# Nanobody variants against a CBS domain-containing protein

The target is a CBS domain-containing protein from Candidatus Pacearchaeota.

Target sequence: MKVSQIMKKAYVIDSTLSLKEAAKIMSHKKIGGLLVINKDKIVGIITEGDIISSMSKSNAQVSTAMTKRVLSVSPDAEVDEVAKLMCENKIKRIPVIDNGKLLGLVKITDILGKTNSVEEGEFFFN

Starting nanobody, numbered sequentially along the chain: QVQLVESGGGSVQAGGSLRLSCAASGSTFSNFDLGWFRQAPGKEREGVAALDPDDGDTYYANSVKGRFTVSLDNAKNTVYLQMNSLKPEDTALYYCAAFQLVPGRIPVPGFAPYWGQGTQVTVSA

Co-folded model of the target and the binder:
């Protein structure tokens, strides 16, 4: 099974957006995470958890609270391989990119029960 | 895996109207935002209008706000651009694209993986 078959729409914001504005987008779109870009490059991922951890700084930019190390995968990558990569790097969301173009997002919860190489218990890490 | 085919372009006098259509196949609207870009001769491609199929949110370039309306027919997998009060400055090759929209910002071509071939719109004075 290829990740292109299970990937979902990614929501993207500018790195200059405030944490408050990011929270409003998450609430309006009913999503828990956003990709962060600067000049059309993905520079981070911001989640509801990141915003909650920074509640006293809601006017700060998302860049101050986001996860800055963003791995990506090809649309042709196998789900089992991506599941291993996400577990090894302790990541819950991974963008799908082809030739520098963002195609979608895979969440660890989207691959639960679709892999032969990773047990469900391995997805529940900090 | 997304194919986009535009239609509805043509020539019209200033103040006139046109409706562009973009038929999507191979993928669902739920995986991408859909939008319209245009390129006039000698100019860079620019975003015109976009729609998020998940909630129907729409976004417009300031130059077309109030004149252009983007809409979606889910049953036909077709996005439309209704262009009213056309001006000579609207003359361009109009492209449909599927991409990941940045909310609150006019669409930009940087992340768009899928494009139609374009349909010409010509507005004479």
């Amino acid at each position: 099974m290829k990740v292109s078959q299970i990937m979902k729409k990614a929501y993207v914001i500018d790195s200059t957006l405030s944490l408050k504005e990011a929270a409003k987008i998450m609430s309006h779109k009913k999503i828990g995470g956003l990709l962060v870009i600067n000049k059309d490059k993905i520079v981070g991922i911001i989640t509801e958890g990141d915003i909650i951890s920074s509640m006293s700084k809601s006017n700060a930019q998302v860049s101050t609270a986001m996860t800055k190390r963003v791995l990506s995968v090809s649309p042709d990558a196998e789900v089992d391989e991506v599941a291993k990569l996400m577990c090894e790097n302790k990541i819950k969301r991974i963008p799908v990119i082809d030739n520098g173009k963002l195609l979608g997002l895979v969440k660890i919860t989207d691959i639960l029960g679709k892999t032969n190489s990773v047990e469900e218990g391995e997805f529940f890490f900090n | 895996q997304v194919q986009l085919v535009e239609s509805g372009g043509g020539s019209v006098q200033a103040g006139g109207s046109l409706r562009l259509s973009c038929a999507a196949s191979g993928s669902t609207f739920s995986n991408f935002d859909l939008g319209w870009f245009r390129q006039a001769p000698g100019k860079e491609r620019e975003g015109v209008a976009a729609l998020d199929p998940d909630d129907g949110d729409t976004y417009y370039a300031n130059s077309v706000k109030g004149r252009f309306t983007v809409s979606l027919d889910n049953a036909k997998n077709t996005v439309y651009l209704q262009m009213n009060s056309l001006k000579p400055e609207d003359t361009a090759l109009y492209y449909c694209a599927a991409f990941q929209l940045v909310p609150g910002r006019i669409p930009v071509p940087g992340f768009a993986p899928y494009w139609g071939q374009g349909t010409q719109v010509t507005v004479s004075a």

All structures here are modelled, and all effects on binding are predicted from them rather than measured.

## The far end of CDR3

What does valine in place of the binder's Ala112 do?

Prediction: The change is expected to enhance affinity and is carried forward. Either side chain only grazes target Lys101, so direct contacts do not explain the gain. Next door, binder Phe111 shifts from target Asp40 to Val12, which may contribute.

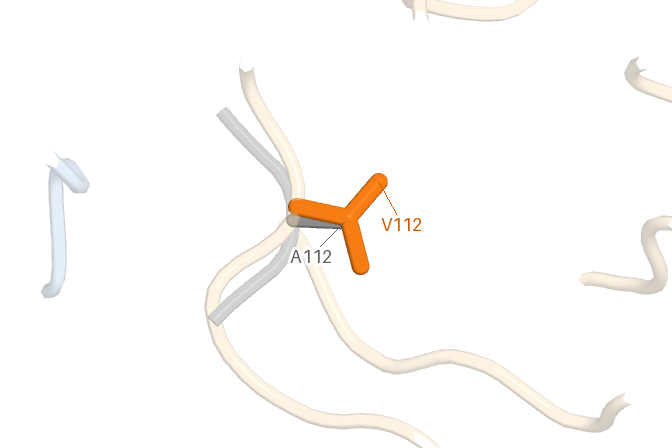
Valine in place of Ala112, with the old side chain gray and the new orange; target residues, blue in other close-ups, are too distant to draw. Only one of the repeated predictions is pictured each time, with dashes for its possible hydrogen bonds; the discussion ignores those that don't recur across predictions.

How does alanine in place of neighboring Pro113 fare?

Prediction: Predicted binding is far weaker than for the best design so far. Proline rests against target Lys101 and Leu103, which alanine scarcely reaches, and binder Gly110 loses its backbone hydrogen bond to Lys101. The ring probably both fills space and shapes the loop.

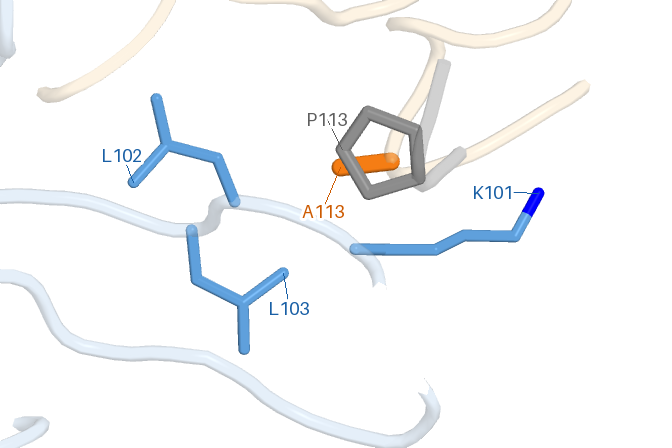
Alanine in place of Pro113, beside target Lys101, Leu102 and Leu103.

What about glutamate in place of Pro113 with valine in place of Tyr114?

Prediction: This variant is much less likely to bind, by the model. Both original residues lie against target Leu103, but the variant yields no reliable bound arrangement, so its contacts cannot be compared or either change singled out.

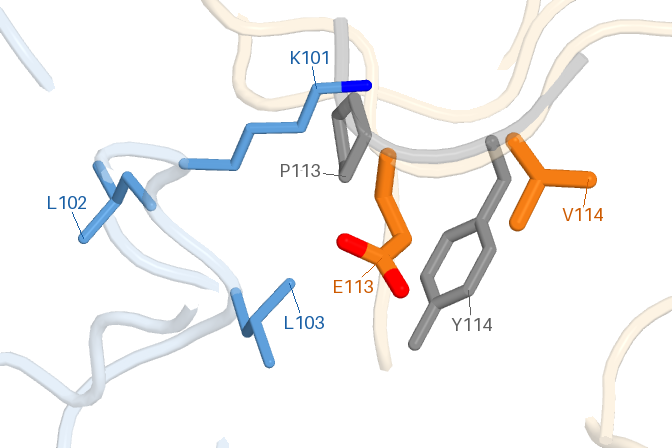
Glutamate in place of Pro113 and valine in place of Tyr114, with target Lys101, Leu102 and Leu103.

What follows from valine in place of Phe111?

Prediction: Predicted affinity is lower, so phenylalanine stays. Its ring covers target Val12, Ile37 and Leu102, whereas valine meets only Asp40. Valine is hydrophobic too, but seems too short to span this nonpolar patch.

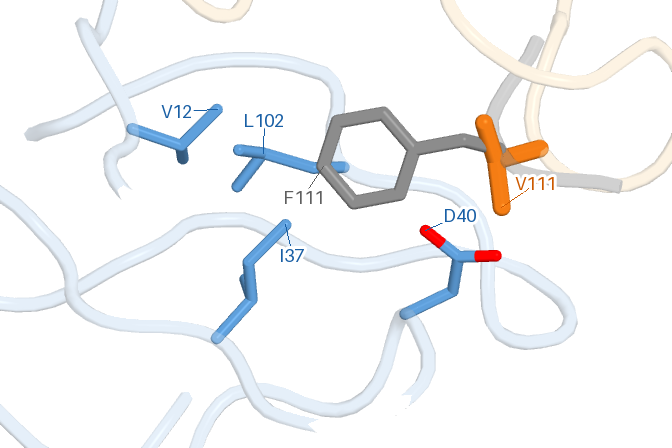
Valine in place of Phe111, near target Val12, Ile37, Asp40 and Leu102.

## Across CDR1, CDR2 and CDR3

What happens with glycine in place of Thr28 in CDR1 and threonine in place of Val108 in CDR3?

Prediction: The pair is predicted to strengthen binding, and both changes are kept. Valine only brushes target Asp40, while threonine, similar in size but polar, settles against it and hydrogen bonds through backbone and side chain. Binder position 28 has no lasting contact either way, making Thr108 the likelier cause, though neither change is tested alone.

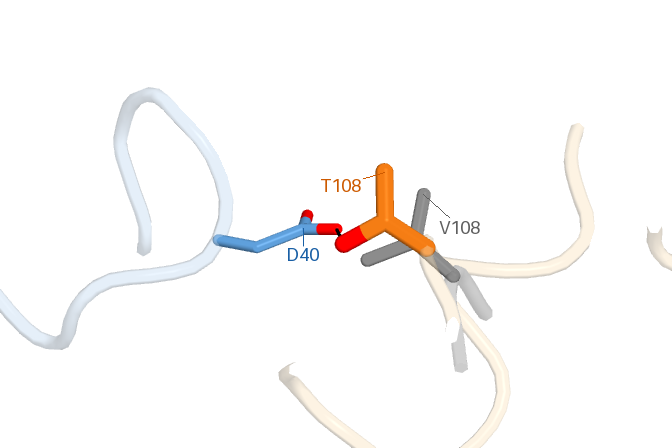
Threonine in place of Val108, beside target Asp40.

How does alanine in place of Gln100 in CDR3 compare?

Prediction: Predicted affinity is about the same, and glutamine stays. Alanine still touches target Val12 but gives up Leu102, suggesting that glutamine's extra reach adds little.

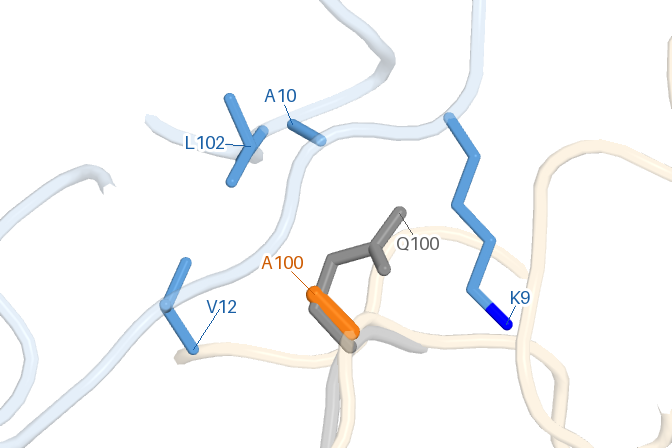
Alanine in place of Gln100, near target Lys9, Ala10, Val12 and Leu102.

What does asparagine in place of Asp52 in CDR2 do?

Prediction: Predicted binding is essentially unchanged, and the change is not kept. Salt bridges to target Lys9 and Lys29 give way to a hydrogen bond with Lys9. Other binder aspartates pair with these lysines, perhaps making this charge dispensable.

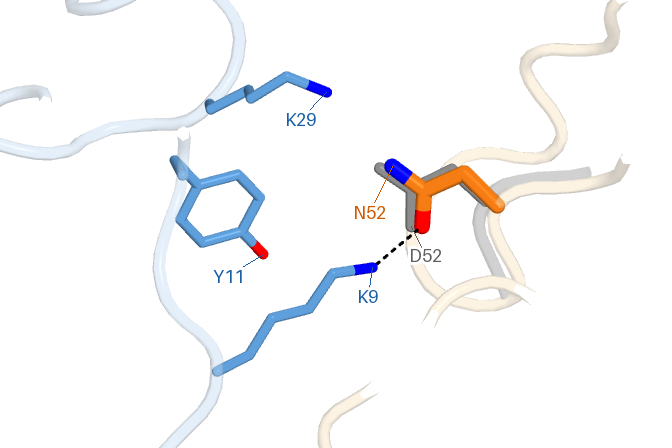
Asparagine in place of Asp52, near target Lys9, Tyr11 and Lys29.

What comes of threonine in place of Asn31 in CDR1 with serine in place of Phe111?

Prediction: Together they are expected to reduce affinity. Threonine still meets target Lys8 but loses Lys9 and the hydrogen bond to the Met7 backbone. Small, polar serine leaves target Val12, Ile37 and Leu102. That echoes the earlier loss of the ring, although either change could contribute.

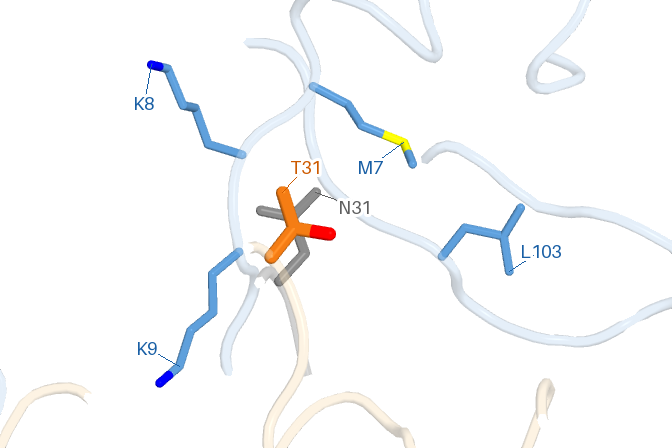
Threonine in place of Asn31, near target Met7, Lys8 and Lys9.

What is the effect of isoleucine in place of Pro113?

Prediction: Predicted binding is weaker. Isoleucine keeps contact with target Leu103 but not Lys101. Hydrophobic bulk apparently cannot stand in for proline's compact shape and constrained backbone.

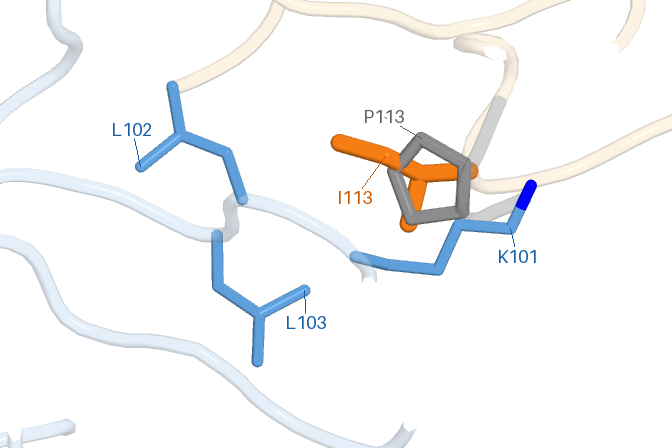
Isoleucine in place of Pro113, beside target Lys101, Leu102 and Leu103.

How does tyrosine in place of Asp33 in CDR1 fare alongside valine in place of Phe111?

Prediction: Computed affinity hardly moves, and neither change is kept. Tyrosine trades the salt bridge to target Lys9 for packing against Lys9 and Tyr11, plus a hydrogen bond to the latter. Valine again misses the nonpolar patch. Tyrosine may offset that loss, but valine alone was tested in an earlier design, so this is uncertain.

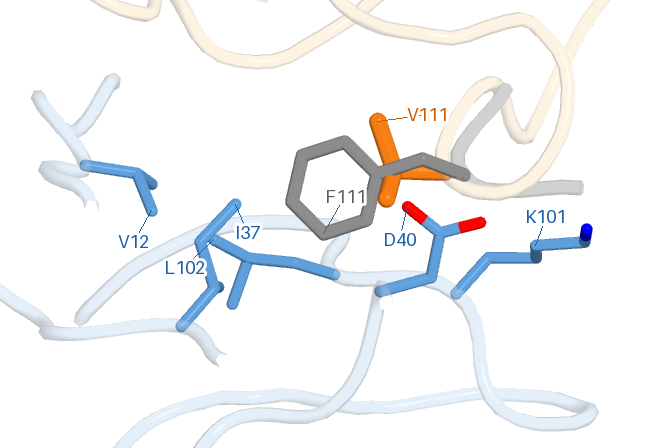
Valine in place of Phe111, near target Val12, Ile37, Asp40 and Leu102.

## CDR3 along the target's strands

What happens with phenylalanine in place of Arg105 and serine in place of Pro107?

Prediction: Predicted affinity is far lower. Arginine forms salt bridges with target Asp14 and Asp40, and proline skims Asp40, but neither replacement holds a contact. Losing the positive charge is a plausible cause, though this pair cannot establish it.

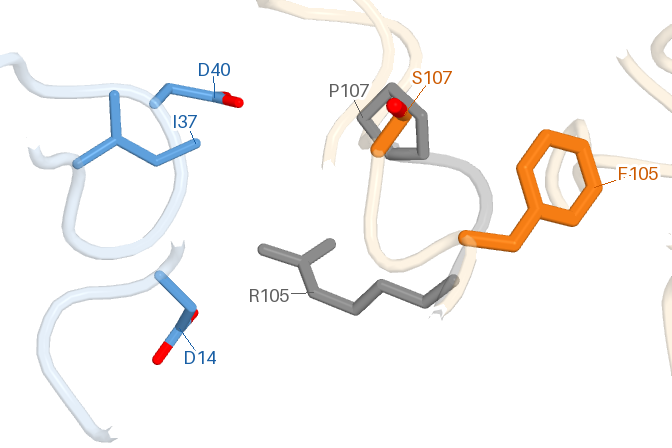
Phenylalanine in place of Arg105 and serine in place of Pro107, near target Asp14, Ile37 and Asp40.

What about threonine in place of Tyr114?

Prediction: The variant is less likely to bind, by the model. Tyrosine leans on target Leu103, while threonine makes no consistent contact, probably because it is too short.

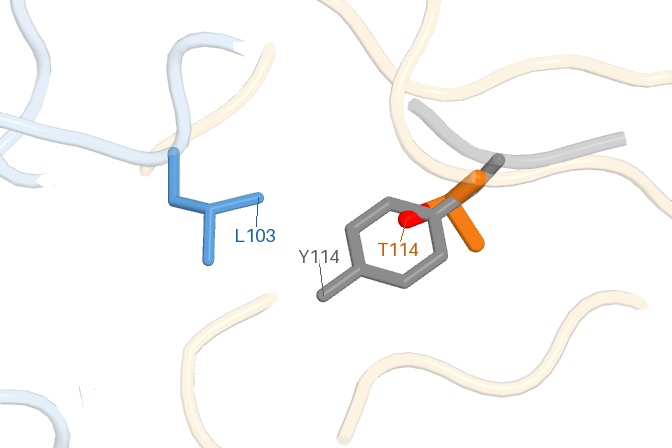
Threonine in place of Tyr114, with target Leu103.

What does tyrosine in place of Pro113 do?

Prediction: It is predicted to weaken binding greatly. Tyrosine meets target Leu102 instead of Lys101 and Leu103, and contacts shift as far away as CDR2. The large ring may force the binder to sit differently.

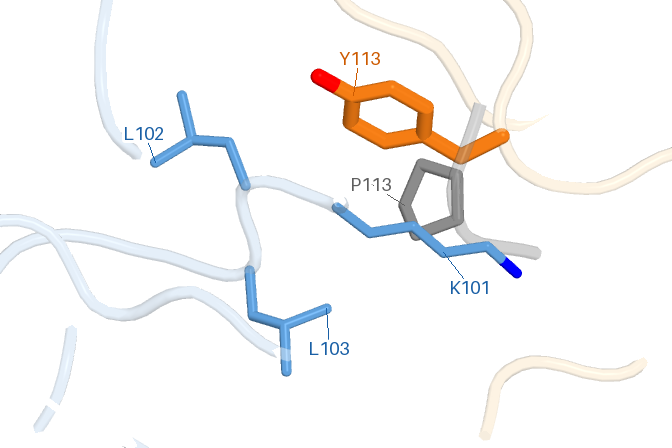
Tyrosine in place of Pro113, beside target Lys101, Leu102 and Leu103.

How does alanine in place of Arg105 compare?

Prediction: Modelled binding is much weaker. The salt bridges to target Asp14 and Asp40 vanish, and alanine makes no contact in return. With the change now isolated, arginine's long, positive side chain appears important for this acidic pair.

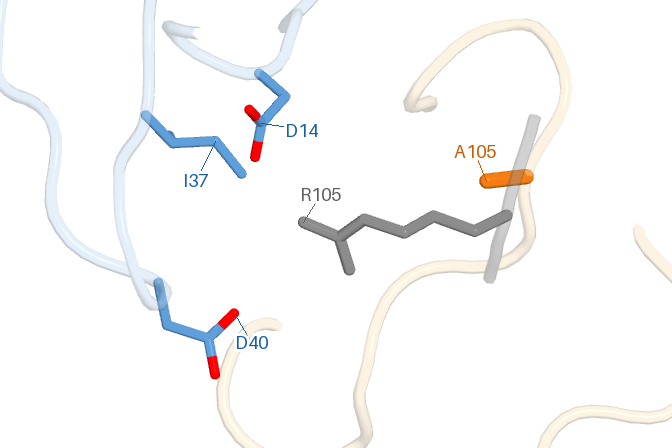
Alanine in place of Arg105, near target Asp14, Ile37 and Asp40.

What follows from phenylalanine in place of Tyr114?

Prediction: Expected affinity is about level, and tyrosine stays. Both rings lie against target Leu103. Read with the threonine variant, this suggests that the ring matters and its hydroxyl adds little.

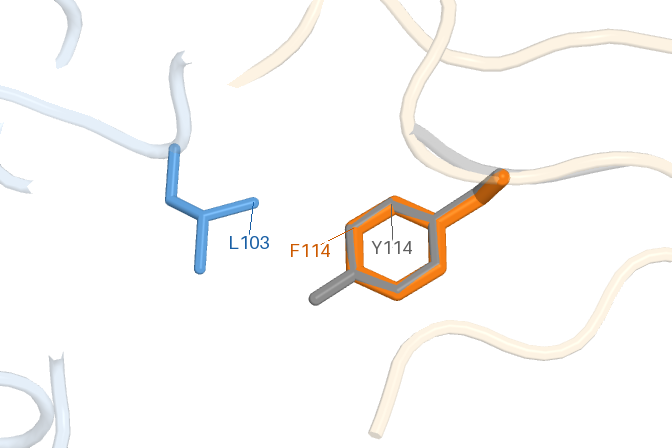
Phenylalanine in place of Tyr114, with target Leu103.

What is the effect of alanine in place of Val102?

Prediction: The change is expected to reduce affinity. Valine reaches target Ile37, whereas the smaller alanine touches Val12 instead. Binder Arg105 also loses its salt bridge to target Asp40, so the cost may extend along the loop.

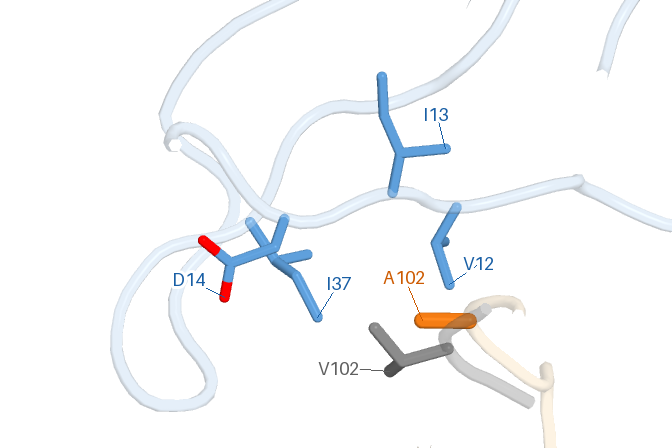
Alanine in place of Val102, near target Val12, Ile13, Asp14 and Ile37.

How does proline in place of Val102 fare?

Prediction: Predicted binding is stronger, making this the best design so far. Proline contacts both target Val12 and Ile37, and may steady the loop beside binder Pro103. The gain comes even though binder Asp52 and Asp54 lose their salt bridges to target Lys9.

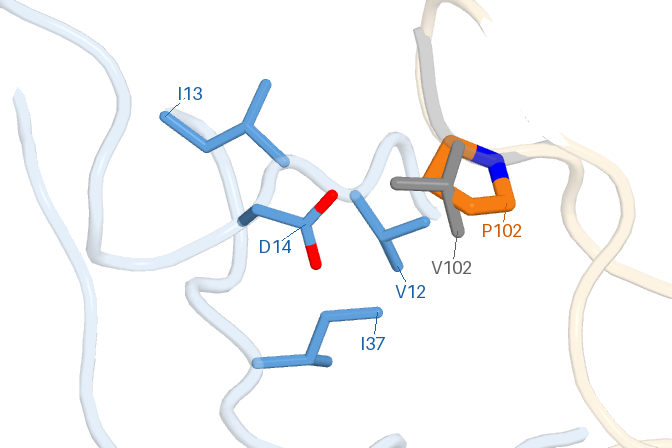
Proline in place of Val102, near target Val12, Ile13, Asp14 and Ile37.

What comes of leucine in place of both Phe111 and Pro113?

Prediction: Predicted affinity is much lower. Binder Leu111 keeps target Ile37 but loses Val12 and Asp40, while binder Leu113 still meets target Lys101 and Leu103. Reduced coverage and a looser backbone may both matter, but their shares cannot be separated.

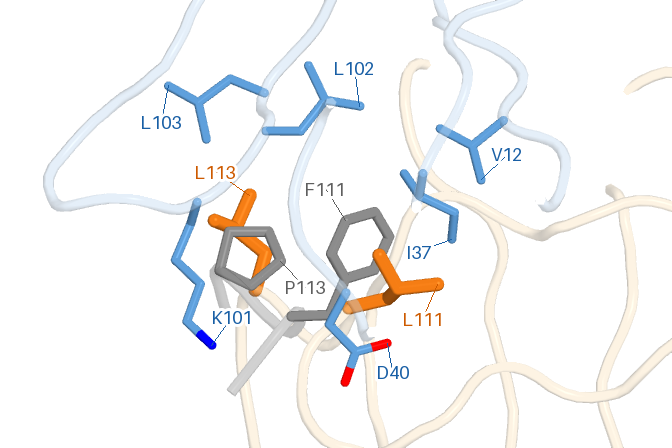
Leucine in place of Phe111 and Pro113, near target Val12, Ile37, Asp40, Lys101 and Leu103.

## The whole interface

The best design overall carries Gly28, Pro102, Thr108 and Val112, and its predicted binding is far stronger than the starting nanobody's, with a confidently modelled interface.

Final sequence: QVQLVESGGGSVQAGGSLRLSCAASGSGFSNFDLGWFRQAPGKEREGVAALDPDDGDTYYANSVKGRFTVSLDNAKNTVYLQMNSLKPEDTALYYCAAFQLPPGRIPTPGFVPYWGQGTQVTVSA

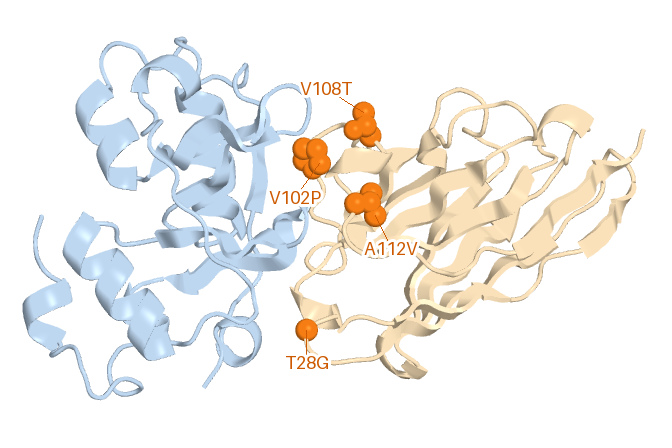
The final complex, with the target pale blue, the binder pale orange and side chains that differ from the start as orange spheres.

The predictions favor a binder whose CDR3 covers the target's nonpolar strand residues. That means proline at 102 and phenylalanine at 111 against target Val12 and Ile37, proline at 113 against target Lys101 and Leu103, and an aromatic ring at 114 on that same leucine. For the target's acidic Asp14 and Asp40 they favor arginine at 105, probably helped by a hydrogen-bonding threonine at 108.

Binder aspartates in CDR1 and CDR2 face target Lys9 and Lys29, though the charge at binder position 52 appears optional, as does the long side chain at 100. The changes to avoid, by the model, are replacing the binder's Pro113 or Arg105 and shrinking its side chains at 102, 111 or 114.